Researcher: The binder, a nanobody, covers a surface of strands on a DUF2845 domain-containing protein from Pseudomonas.

The target is: MPFNALRVSVLLILSTIVWPAHAESLRCGSQLVNTDDHISEIYRKCGRPGSRANLGYIEVVDSYRRRSDVKVEEWVYGPWNGMYHYLTFRGDRLFKIESKRGQ

The starting nanobody is: QVQLQESGGGVVGPGGSLRLACAFSGRTSSIYQIAWFRQTPGEERDFVAAIRLRDDRTSYGDFVEGRFTITRDNAKNTVNLQMNFLKPEDTADYYCAAMFITSDGDFYLYWGQGTQVTVSS

Modelled complex:
């Protein structure tokens, strides 16, 4: 399987089939992490991810209309009860959580 | 609608140079940036370099350390990666990717087939 399809194509498939909602939170043991939480808080509560991937940089605009480039990074946790959890960070903030059942 | 074709891979000795090319065609006006990634067997994909098509702004992965340069040839719809001072650890499959950004602010990557770079020790 080409490695490039799973991380990006699966997201596209989900977004085109049924207006898929991203999870707003993830439970790591007894602790909860949420989108927009700081990346250090995710690490503290969820521990070391099984994998990390740098996905490059994108331009973002802040609330003062200032433009900057931020790193896009993906962390993968799991399998936890057969589920893999993909956390996308933009800069130092959690942007998106997607959960998928593993094989 | 977008096609990507990598070329320029090969075998080179340590300290040598290679120039990779990514030709892109089709509906290219929607591409946000063209990027290079690399992968060794059993490892995660690693970001090498990107060039934003709107203004040619570039970014590089930390391991590049000034050794690689990404450029665009607008006349040929081609993005090039000049790789200098190559080391054995640069041995990998190198992939070109086109990044698209959705209206929701999400993104996705369309990947080429890859080109192998081997730096023999």
């Amino acid at each position: 399987m080409p490695f490039n399809a799973l991380r990006v194509s699966v997201l596209l498939i989900l977004s085109t089939i049924v207006w898929p909602a991203h999870a707003e939170s993830l439970r790591c043991g007894s602790q909860l992490v949420n989108t927009d939480d700081h990346i250090s808080e995710i690490y503290r509560k969820c521990g070391r991810p099984g994998s990390r991937a740098n996905l490059g940089y994108i331009e973002v605009v802040d609330s003062y209309r200032r433009r900057s480039d931020v790193k896009v990074e993906e962390w993968v946790y799991g399998p936890w009860n057969g589920m893999y959890h993909y956390l996308t960070f933009r800069g130092d903030r959690l942007f998106k959580i997607e959960s998928k059942r593993g094989q | 609608q977008v096609q990507l074709q990598e070329s320029g891979g090969g075998v080179v000795g340590p300290g040598g140079s290679l120039r990779l090319a990514c030709a892109f065609s089709g509906r290219t006006s929607s591409i946000y940036q063209i990027a290079w990634f690399r992968q060794t067997p059993g490892e995660e994909r690693d970001f090498v370099a990107a060039i934003r098509l709107r203004d040619d702004r570039t970014s590089y992965g930390d391991f590049v350390e000034g050794r690689f340069t990404i450029t665009r040839d607008n006349a040929k719809n081609t993005v090039n990666l000049q790789m200098n001072f190559l080391k054995p650890e640069d041995t990998a499959d190198y992939y070109c990717a086109a990044m698209f950004i959705t209206s929701d602010g999400d993104f996705y990557l369309y990947w080429g087939q890859g080109t192998q770079v081997t730096v023999s020790s």

What does that surface offer?

Modeller: A hydrophobic patch formed by target Leu55, Tyr57, Ile58 and Val72, with acidic Glu59 and Asp69 and basic Arg90 and Lys96 around it. Numbering is sequential along each chain, without an antibody scheme. All structures and binding changes here are computed, and none is confirmed by measurement.

Researcher: Could p.Arg57Lys in CDR2, with p.Met99Trp and p.Tyr108Trp in CDR3, cost the binder some grip?

Modeller: No, the predicted grip tightens, and all three carry forward. Binder Met99 lies against target Ile58, while the broader tryptophan also reaches Leu55 and Val72. Binder Lys57 keeps the salt bridge to target Asp69, and position 108 makes no lasting contact either way. Extra hydrophobic coverage may help, but no mutation is isolated.

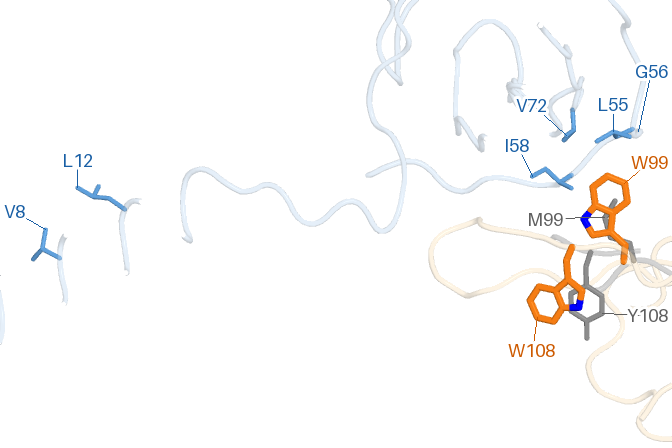
Mutations p.Met99Trp and p.Tyr108Trp, with target residues including Leu55, Ile58 and Val72; old side chains are gray, new ones orange and target residues blue. Each close-up shows one of several predicted models, with close polar atoms joined by dashes; only those that persist from model to model count as bonds in the text.

Researcher: How does a candidate with p.Ser59Gly, p.Gly105Asp and p.Phe107Glu fare against the best design so far?

Modeller: Far worse in the prediction, with no reliable placement. Before, binder Ser59 meets target Tyr57, the Gly105 backbone hydrogen-bonds to target Arg90, and Phe107 covers target Leu55, Val72 and Thr88. Putting a charge on that largely nonpolar patch is a plausible cause.

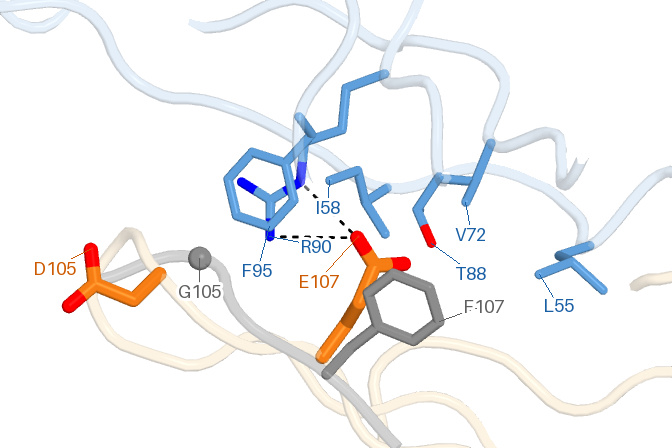
Mutations p.Phe107Glu and p.Gly105Asp, with target Leu55, Val72, Thr88 and Arg90.

Researcher: Do p.Gly105Ala and p.Asp106Glu, both in CDR3, push affinity up or down?

Modeller: Down, as modelled. Binder Ala105 keeps the backbone hydrogen bond to target Arg90, and the longer Glu106 keeps the salt bridge to target Lys96, so the contacts don't explain the decline.

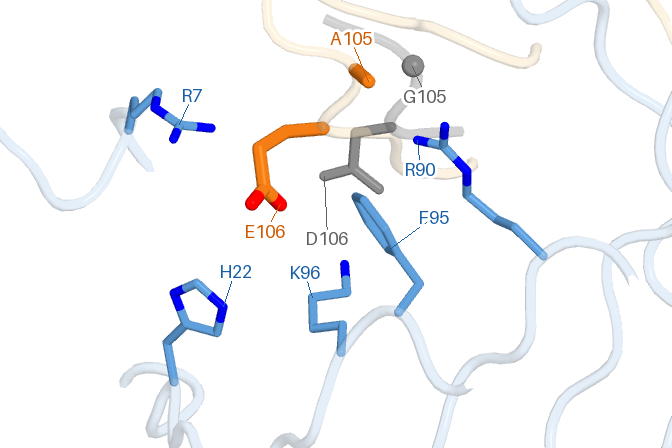
Mutations p.Asp106Glu and p.Gly105Ala, with target Arg90, Phe95 and Lys96.

Researcher: Is the candidate with p.Gln33Leu, p.Asp104Ser and p.Phe107Lys a poorer binder?

Modeller: Yes, predicted to be much poorer, and its position is uncertain. Leucine cannot make the side-chain hydrogen bond that binder Gln33, in CDR1, can offer the target Tyr57 backbone. Binder Asp104 only grazes target Phe95. Lysine again replaces the Phe107 ring with a charge, which probably suits the patch badly.

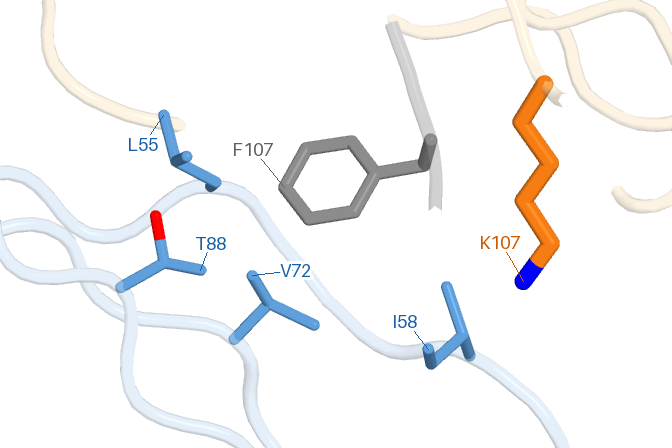
Mutation p.Phe107Lys laid onto the earlier design's pose, with target Leu55, Val72 and Thr88.

Researcher: Should I expect p.Ser59Tyr, p.Asp104Ala and p.Leu109Phe to leave binding intact, or change it?

Modeller: Expect a change for the better, making this the best design so far. Binder Tyr59, in CDR2, keeps serine's contact with target Tyr57 and also rests against and hydrogen-bonds to Asp69. In CDR3, Ala104 still just brushes target Phe95, and Phe109 newly brushes target Leu55. Tyrosine's ring and hydroxyl look the likeliest help, though the three arrive together.

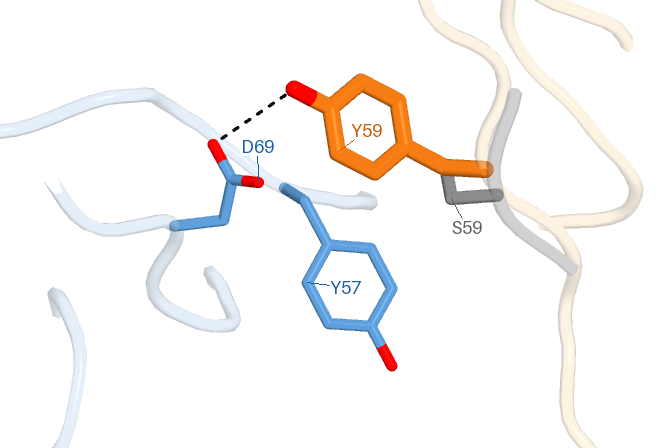
Mutation p.Ser59Tyr, with target Tyr57 and Asp69.

Researcher: What would you anticipate from p.Gln33Ser, p.Ile101Leu and p.Asp106Glu?

Modeller: A decline in predicted binding. Binder Ser33 loses the hydrogen bond to the target Tyr57 backbone, perhaps being too short. Binder Leu101 and Glu106 keep their respective partners, target Ile58 and Lys96. The binder's framework Phe47 also loses contact with target Leu55 and a backbone hydrogen bond to Asn54.

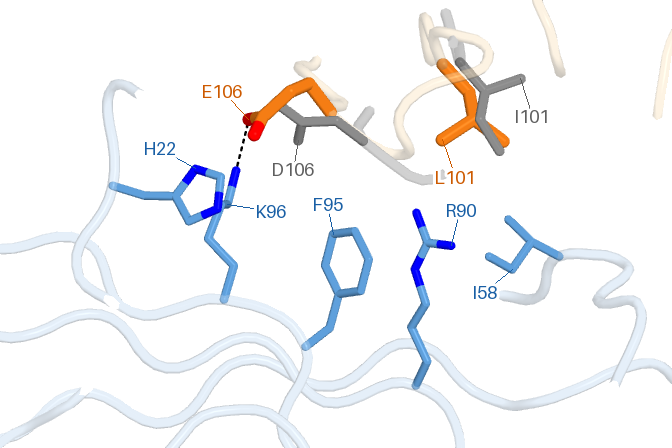
Mutations p.Asp106Glu and p.Ile101Leu, with target Ile58 and Lys96.

Researcher: Could p.Gly105Ser and p.Phe109Leu weaken the hold?

Modeller: Yes, the modelled hold loosens. Binder Ser105 gives up the backbone hydrogen bond and merely skims target Arg90 and Phe95, while Leu109 brushes target Leu55 as phenylalanine does. Binder Phe47 loses the same contacts again, suggesting a small change in seating.

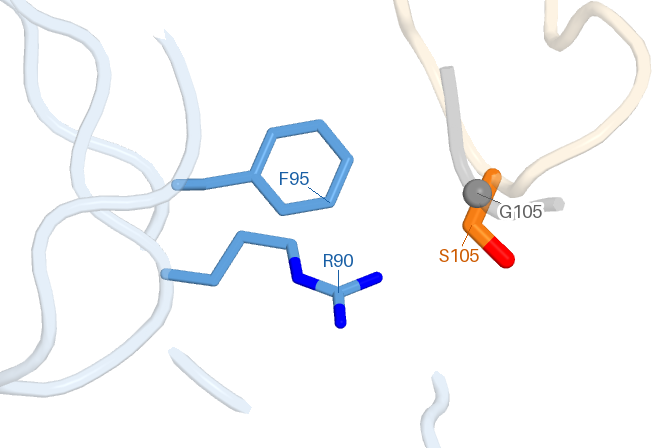
Mutation p.Gly105Ser, with target Arg90 and Phe95.

Researcher: How do p.Tyr32Pro, p.Arg52Ser and p.Tyr59Thr fare together?

Modeller: Much worse by prediction, with no dependable pose. Binder Tyr32, in CDR1, normally leans on target Ile58 and hydrogen-bonds to the Glu59 backbone, while binder Arg52, in CDR2, bridges target Glu59 and Asp69. Both tyrosine rings and a complementary charge go at once, so the cause can't be narrowed down.

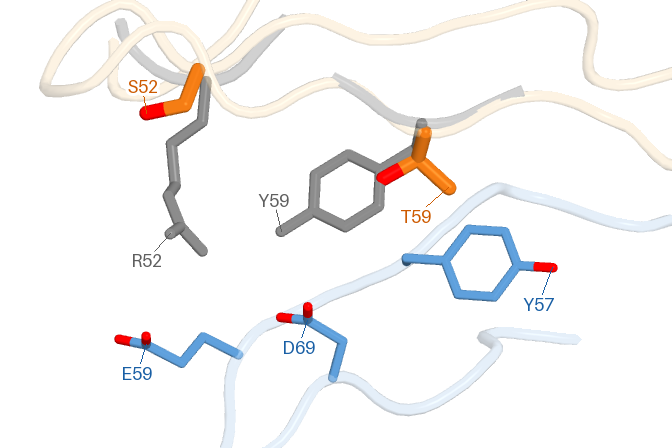
Mutations p.Tyr59Thr and p.Arg52Ser laid onto the earlier design's pose, with target Tyr57, Glu59 and Asp69.

Researcher: Which way do p.Ala104Pro and p.Phe109Tyr move affinity?

Modeller: Sharply down, in the prediction. Yet binder Tyr109 sits closer against target Leu55 and hydrogen-bonds to its backbone, and Pro104 still grazes target Phe95. The contacts don't account for this, though proline might strain CDR3.

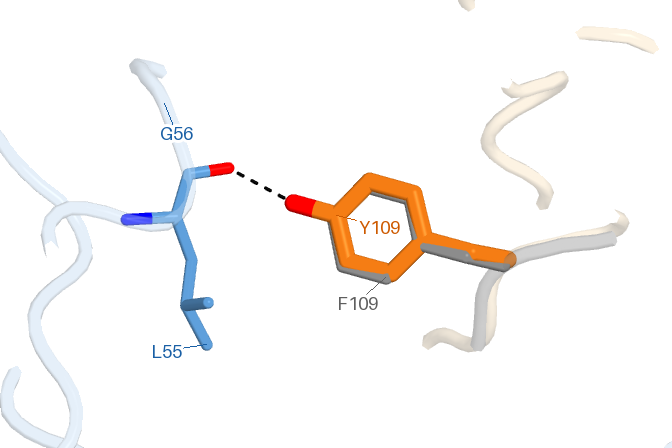
Mutation p.Phe109Tyr, the old binder laid onto the new pose, with target Leu55 and Gly56.

Researcher: Do p.Trp99Ile and p.Gly105Phe make a poorer binder?

Modeller: No, an about equivalent one as computed, so the best design so far stays. Binder Ile99 loses tryptophan's contacts with target Leu55 through Ile58 and Val72, while Phe105 keeps the backbone bond to target Arg90. The pose shifts, and binder Phe107 trades target Leu55 for Ile58. Evidently position 105 can accept bulk, at least in this pairing.

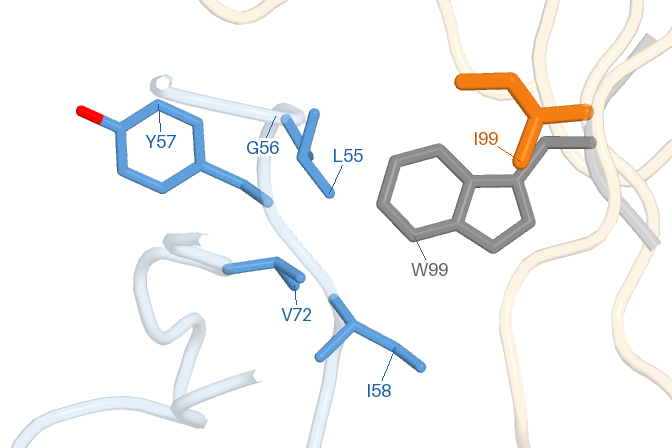
Mutation p.Trp99Ile, with target Leu55, Gly56, Tyr57, Ile58 and Val72.

Researcher: Would p.Lys57Thr and p.Asp106Pro leave binding intact?

Modeller: They are predicted to change it greatly for the worse. Both neutral replacements lose salt bridges, binder position 57 to target Asp69 and position 106 to target Lys96. Binder Phe107 also leaves target Leu55 and Thr88, possibly because the neighbouring proline reshapes the loop.

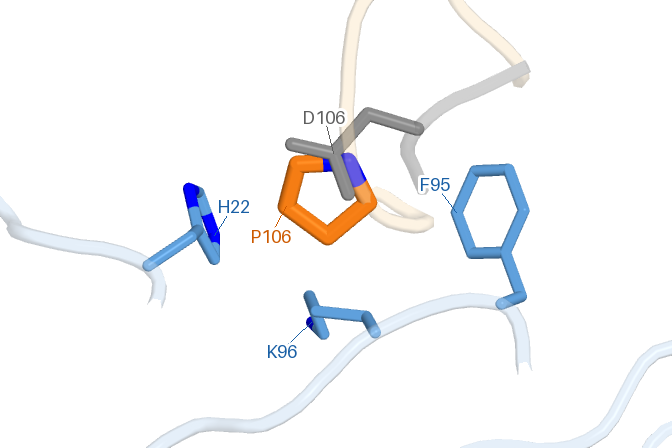
Mutation p.Asp106Pro, with target Phe95 and Lys96.

Researcher: What outcome would you expect with p.Tyr32Phe, p.Arg52Ser and p.Phe107Thr?

Modeller: A steep predicted decline, with no trustworthy placement. Binder position 32 loses its hydroxyl, position 52 its charge facing target Glu59 and Asp69, and position 107 its ring over target Leu55 and Val72. Any of these could contribute.

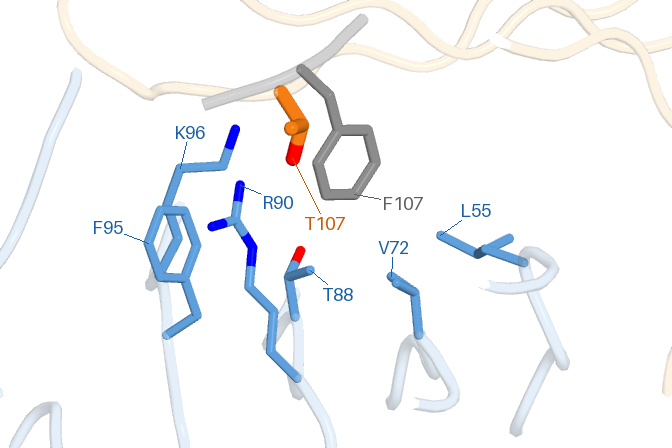
Mutation p.Phe107Thr, with target Leu55, Val72 and Thr88.

Researcher: Could p.Tyr32Glu, p.Arg54Ser and p.Tyr59Ser cost some grip?

Modeller: Yes, the computed grip loosens greatly, and the pose is unresolved. Serine removes binder Arg54's salt bridge from CDR2 to target Glu59, and Glu32 puts a like charge near that same acid. Binder Ser59 presumably cannot reach target Asp69 as tyrosine does.

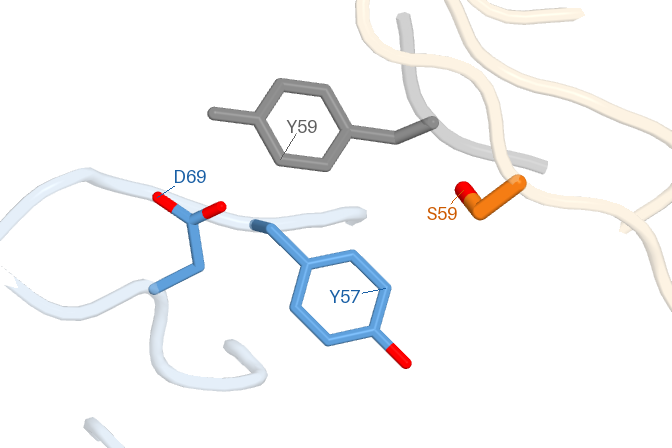
Mutation p.Tyr59Ser, with target Tyr57 and Asp69.

Researcher: How does the candidate with p.Ile101Trp and p.Gly105Gln compare?

Modeller: It is predicted to fare worse. Binder Trp101 meets target Ile58 just as isoleucine does, gaining no steady partner for its size. Binder Gln105 loses the backbone bond to target Arg90, which may matter.

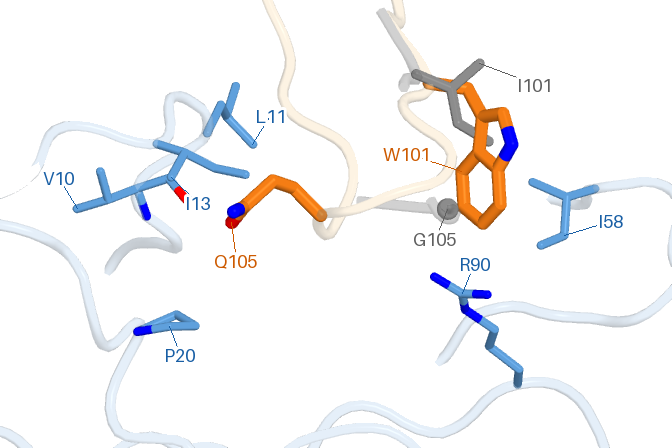
Mutations p.Gly105Gln and p.Ile101Trp, the old binder laid onto the new pose, with target residues including Ile58 and Arg90.

Researcher: Is affinity up or down with p.Tyr32Glu, p.Trp99Phe and p.Asp106Ser?

Modeller: Down, by prediction. Binder Glu32 loses tyrosine's hold on target Ile58 and Glu59, the smaller Phe99 retains only target Ile58, and uncharged Ser106 lets go of target Lys96. These losses cannot be weighed separately.

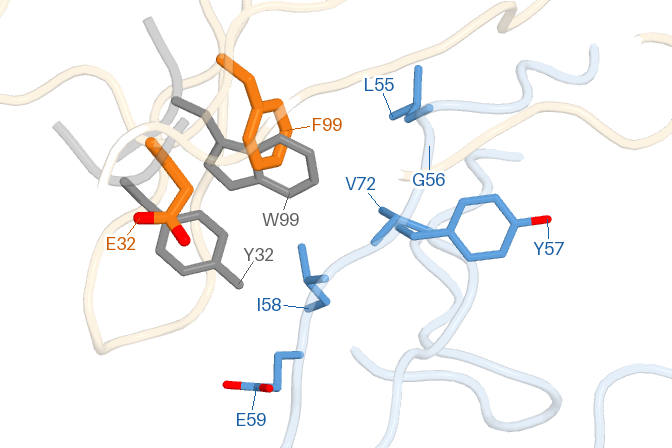
Mutations p.Trp99Phe and p.Tyr32Glu, with target Leu55, Ile58, Glu59 and Val72.

Researcher: Do p.Gln33Asp, p.Tyr59Ile and p.Phe109Asp give a poorer binder?

Modeller: Yes, a far poorer one as modelled, without a credible pose. Binder Asp33 is shorter than the glutamine that bonds to the target Tyr57 backbone, Ile59 has no hydroxyl for target Asp69, and Asp109 brings charge near nonpolar target Leu55. Each is a plausible mismatch.

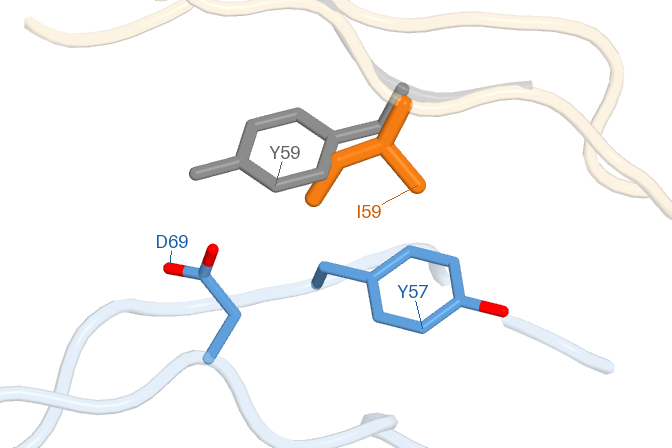
Mutation p.Tyr59Ile laid onto the earlier design's pose, with target Tyr57 and Asp69.

Researcher: Should p.Lys57Arg and p.Trp99Met leave binding intact, or change it?

Modeller: They change predicted binding for the better, and both are kept. Binder Arg57 retains the salt bridge to target Asp69 and also lies against it, while binder Arg52 settles against target Glu59. Binder Met99 touches only target Ile58, so tryptophan's wider coverage appears dispensable here. Both mutations restore starting residues, and neither can take the credit alone.

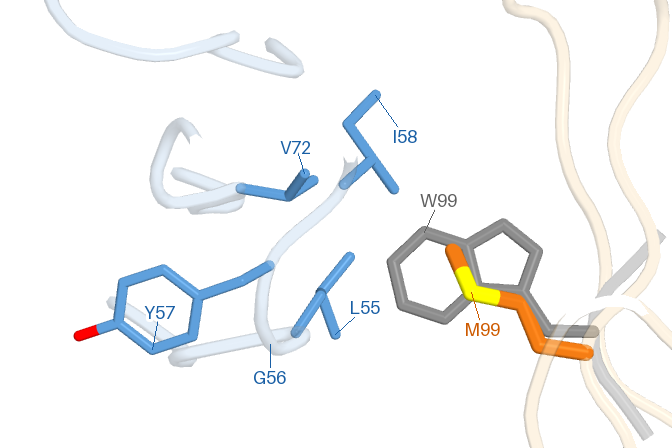
Mutation p.Trp99Met, with target Leu55, Gly56, Tyr57, Ile58 and Val72.

Researcher: Which design comes out best overall?

Modeller: That last candidate, which differs from the start by p.Ser59Tyr, p.Asp104Ala, p.Tyr108Trp and p.Leu109Phe. It is predicted to bind far better than the start, with moderate confidence in the interface.

Its sequence is: QVQLQESGGGVVGPGGSLRLACAFSGRTSSIYQIAWFRQTPGEERDFVAAIRLRDDRTYYGDFVEGRFTITRDNAKNTVNLQMNFLKPEDTADYYCAAMFITSAGDFWFYWGQGTQVTVSS

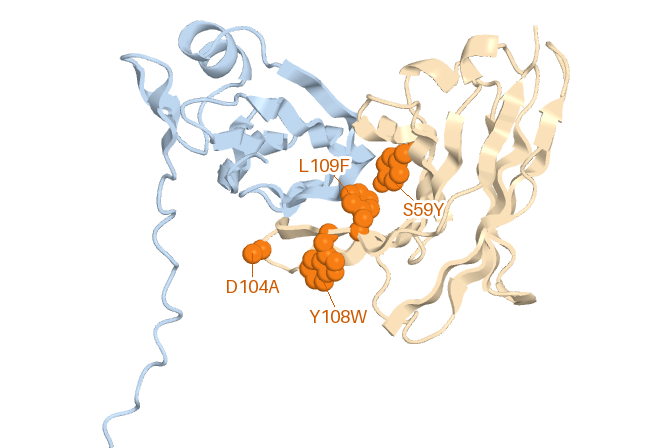
The whole final complex, target pale blue and binder pale orange, with side chains that differ from the start as orange spheres.

Researcher: So what does this target want from a binder?

Modeller: The predictions favor hydrophobic side chains over the central patch: binder Phe107 on target Leu55 and Val72, framework Phe37 and Phe47 along the Leu55 strand, and Tyr32, Met99 and Ile101 around target Ile58. They favor complementary charges around it, with binder Arg52, Arg54 and Arg57 facing target Glu59 and Asp69, and binder Asp106 facing target Lys96. Binder Tyr59 supplies a ring for target Tyr57 and a hydroxyl for Asp69, while binder Gln33 reaches the Tyr57 backbone.

They disfavor charged or small polar residues at binder 107, acids at 32, 33 or 109, removal of the salt bridges, and proline at 104 or 106. Glycine is the safest choice at 105, although phenylalanine is tolerated in one pairing. Since every candidate combines mutations, these preferences are inferences, and extra contacts alone do not guarantee better predicted binding.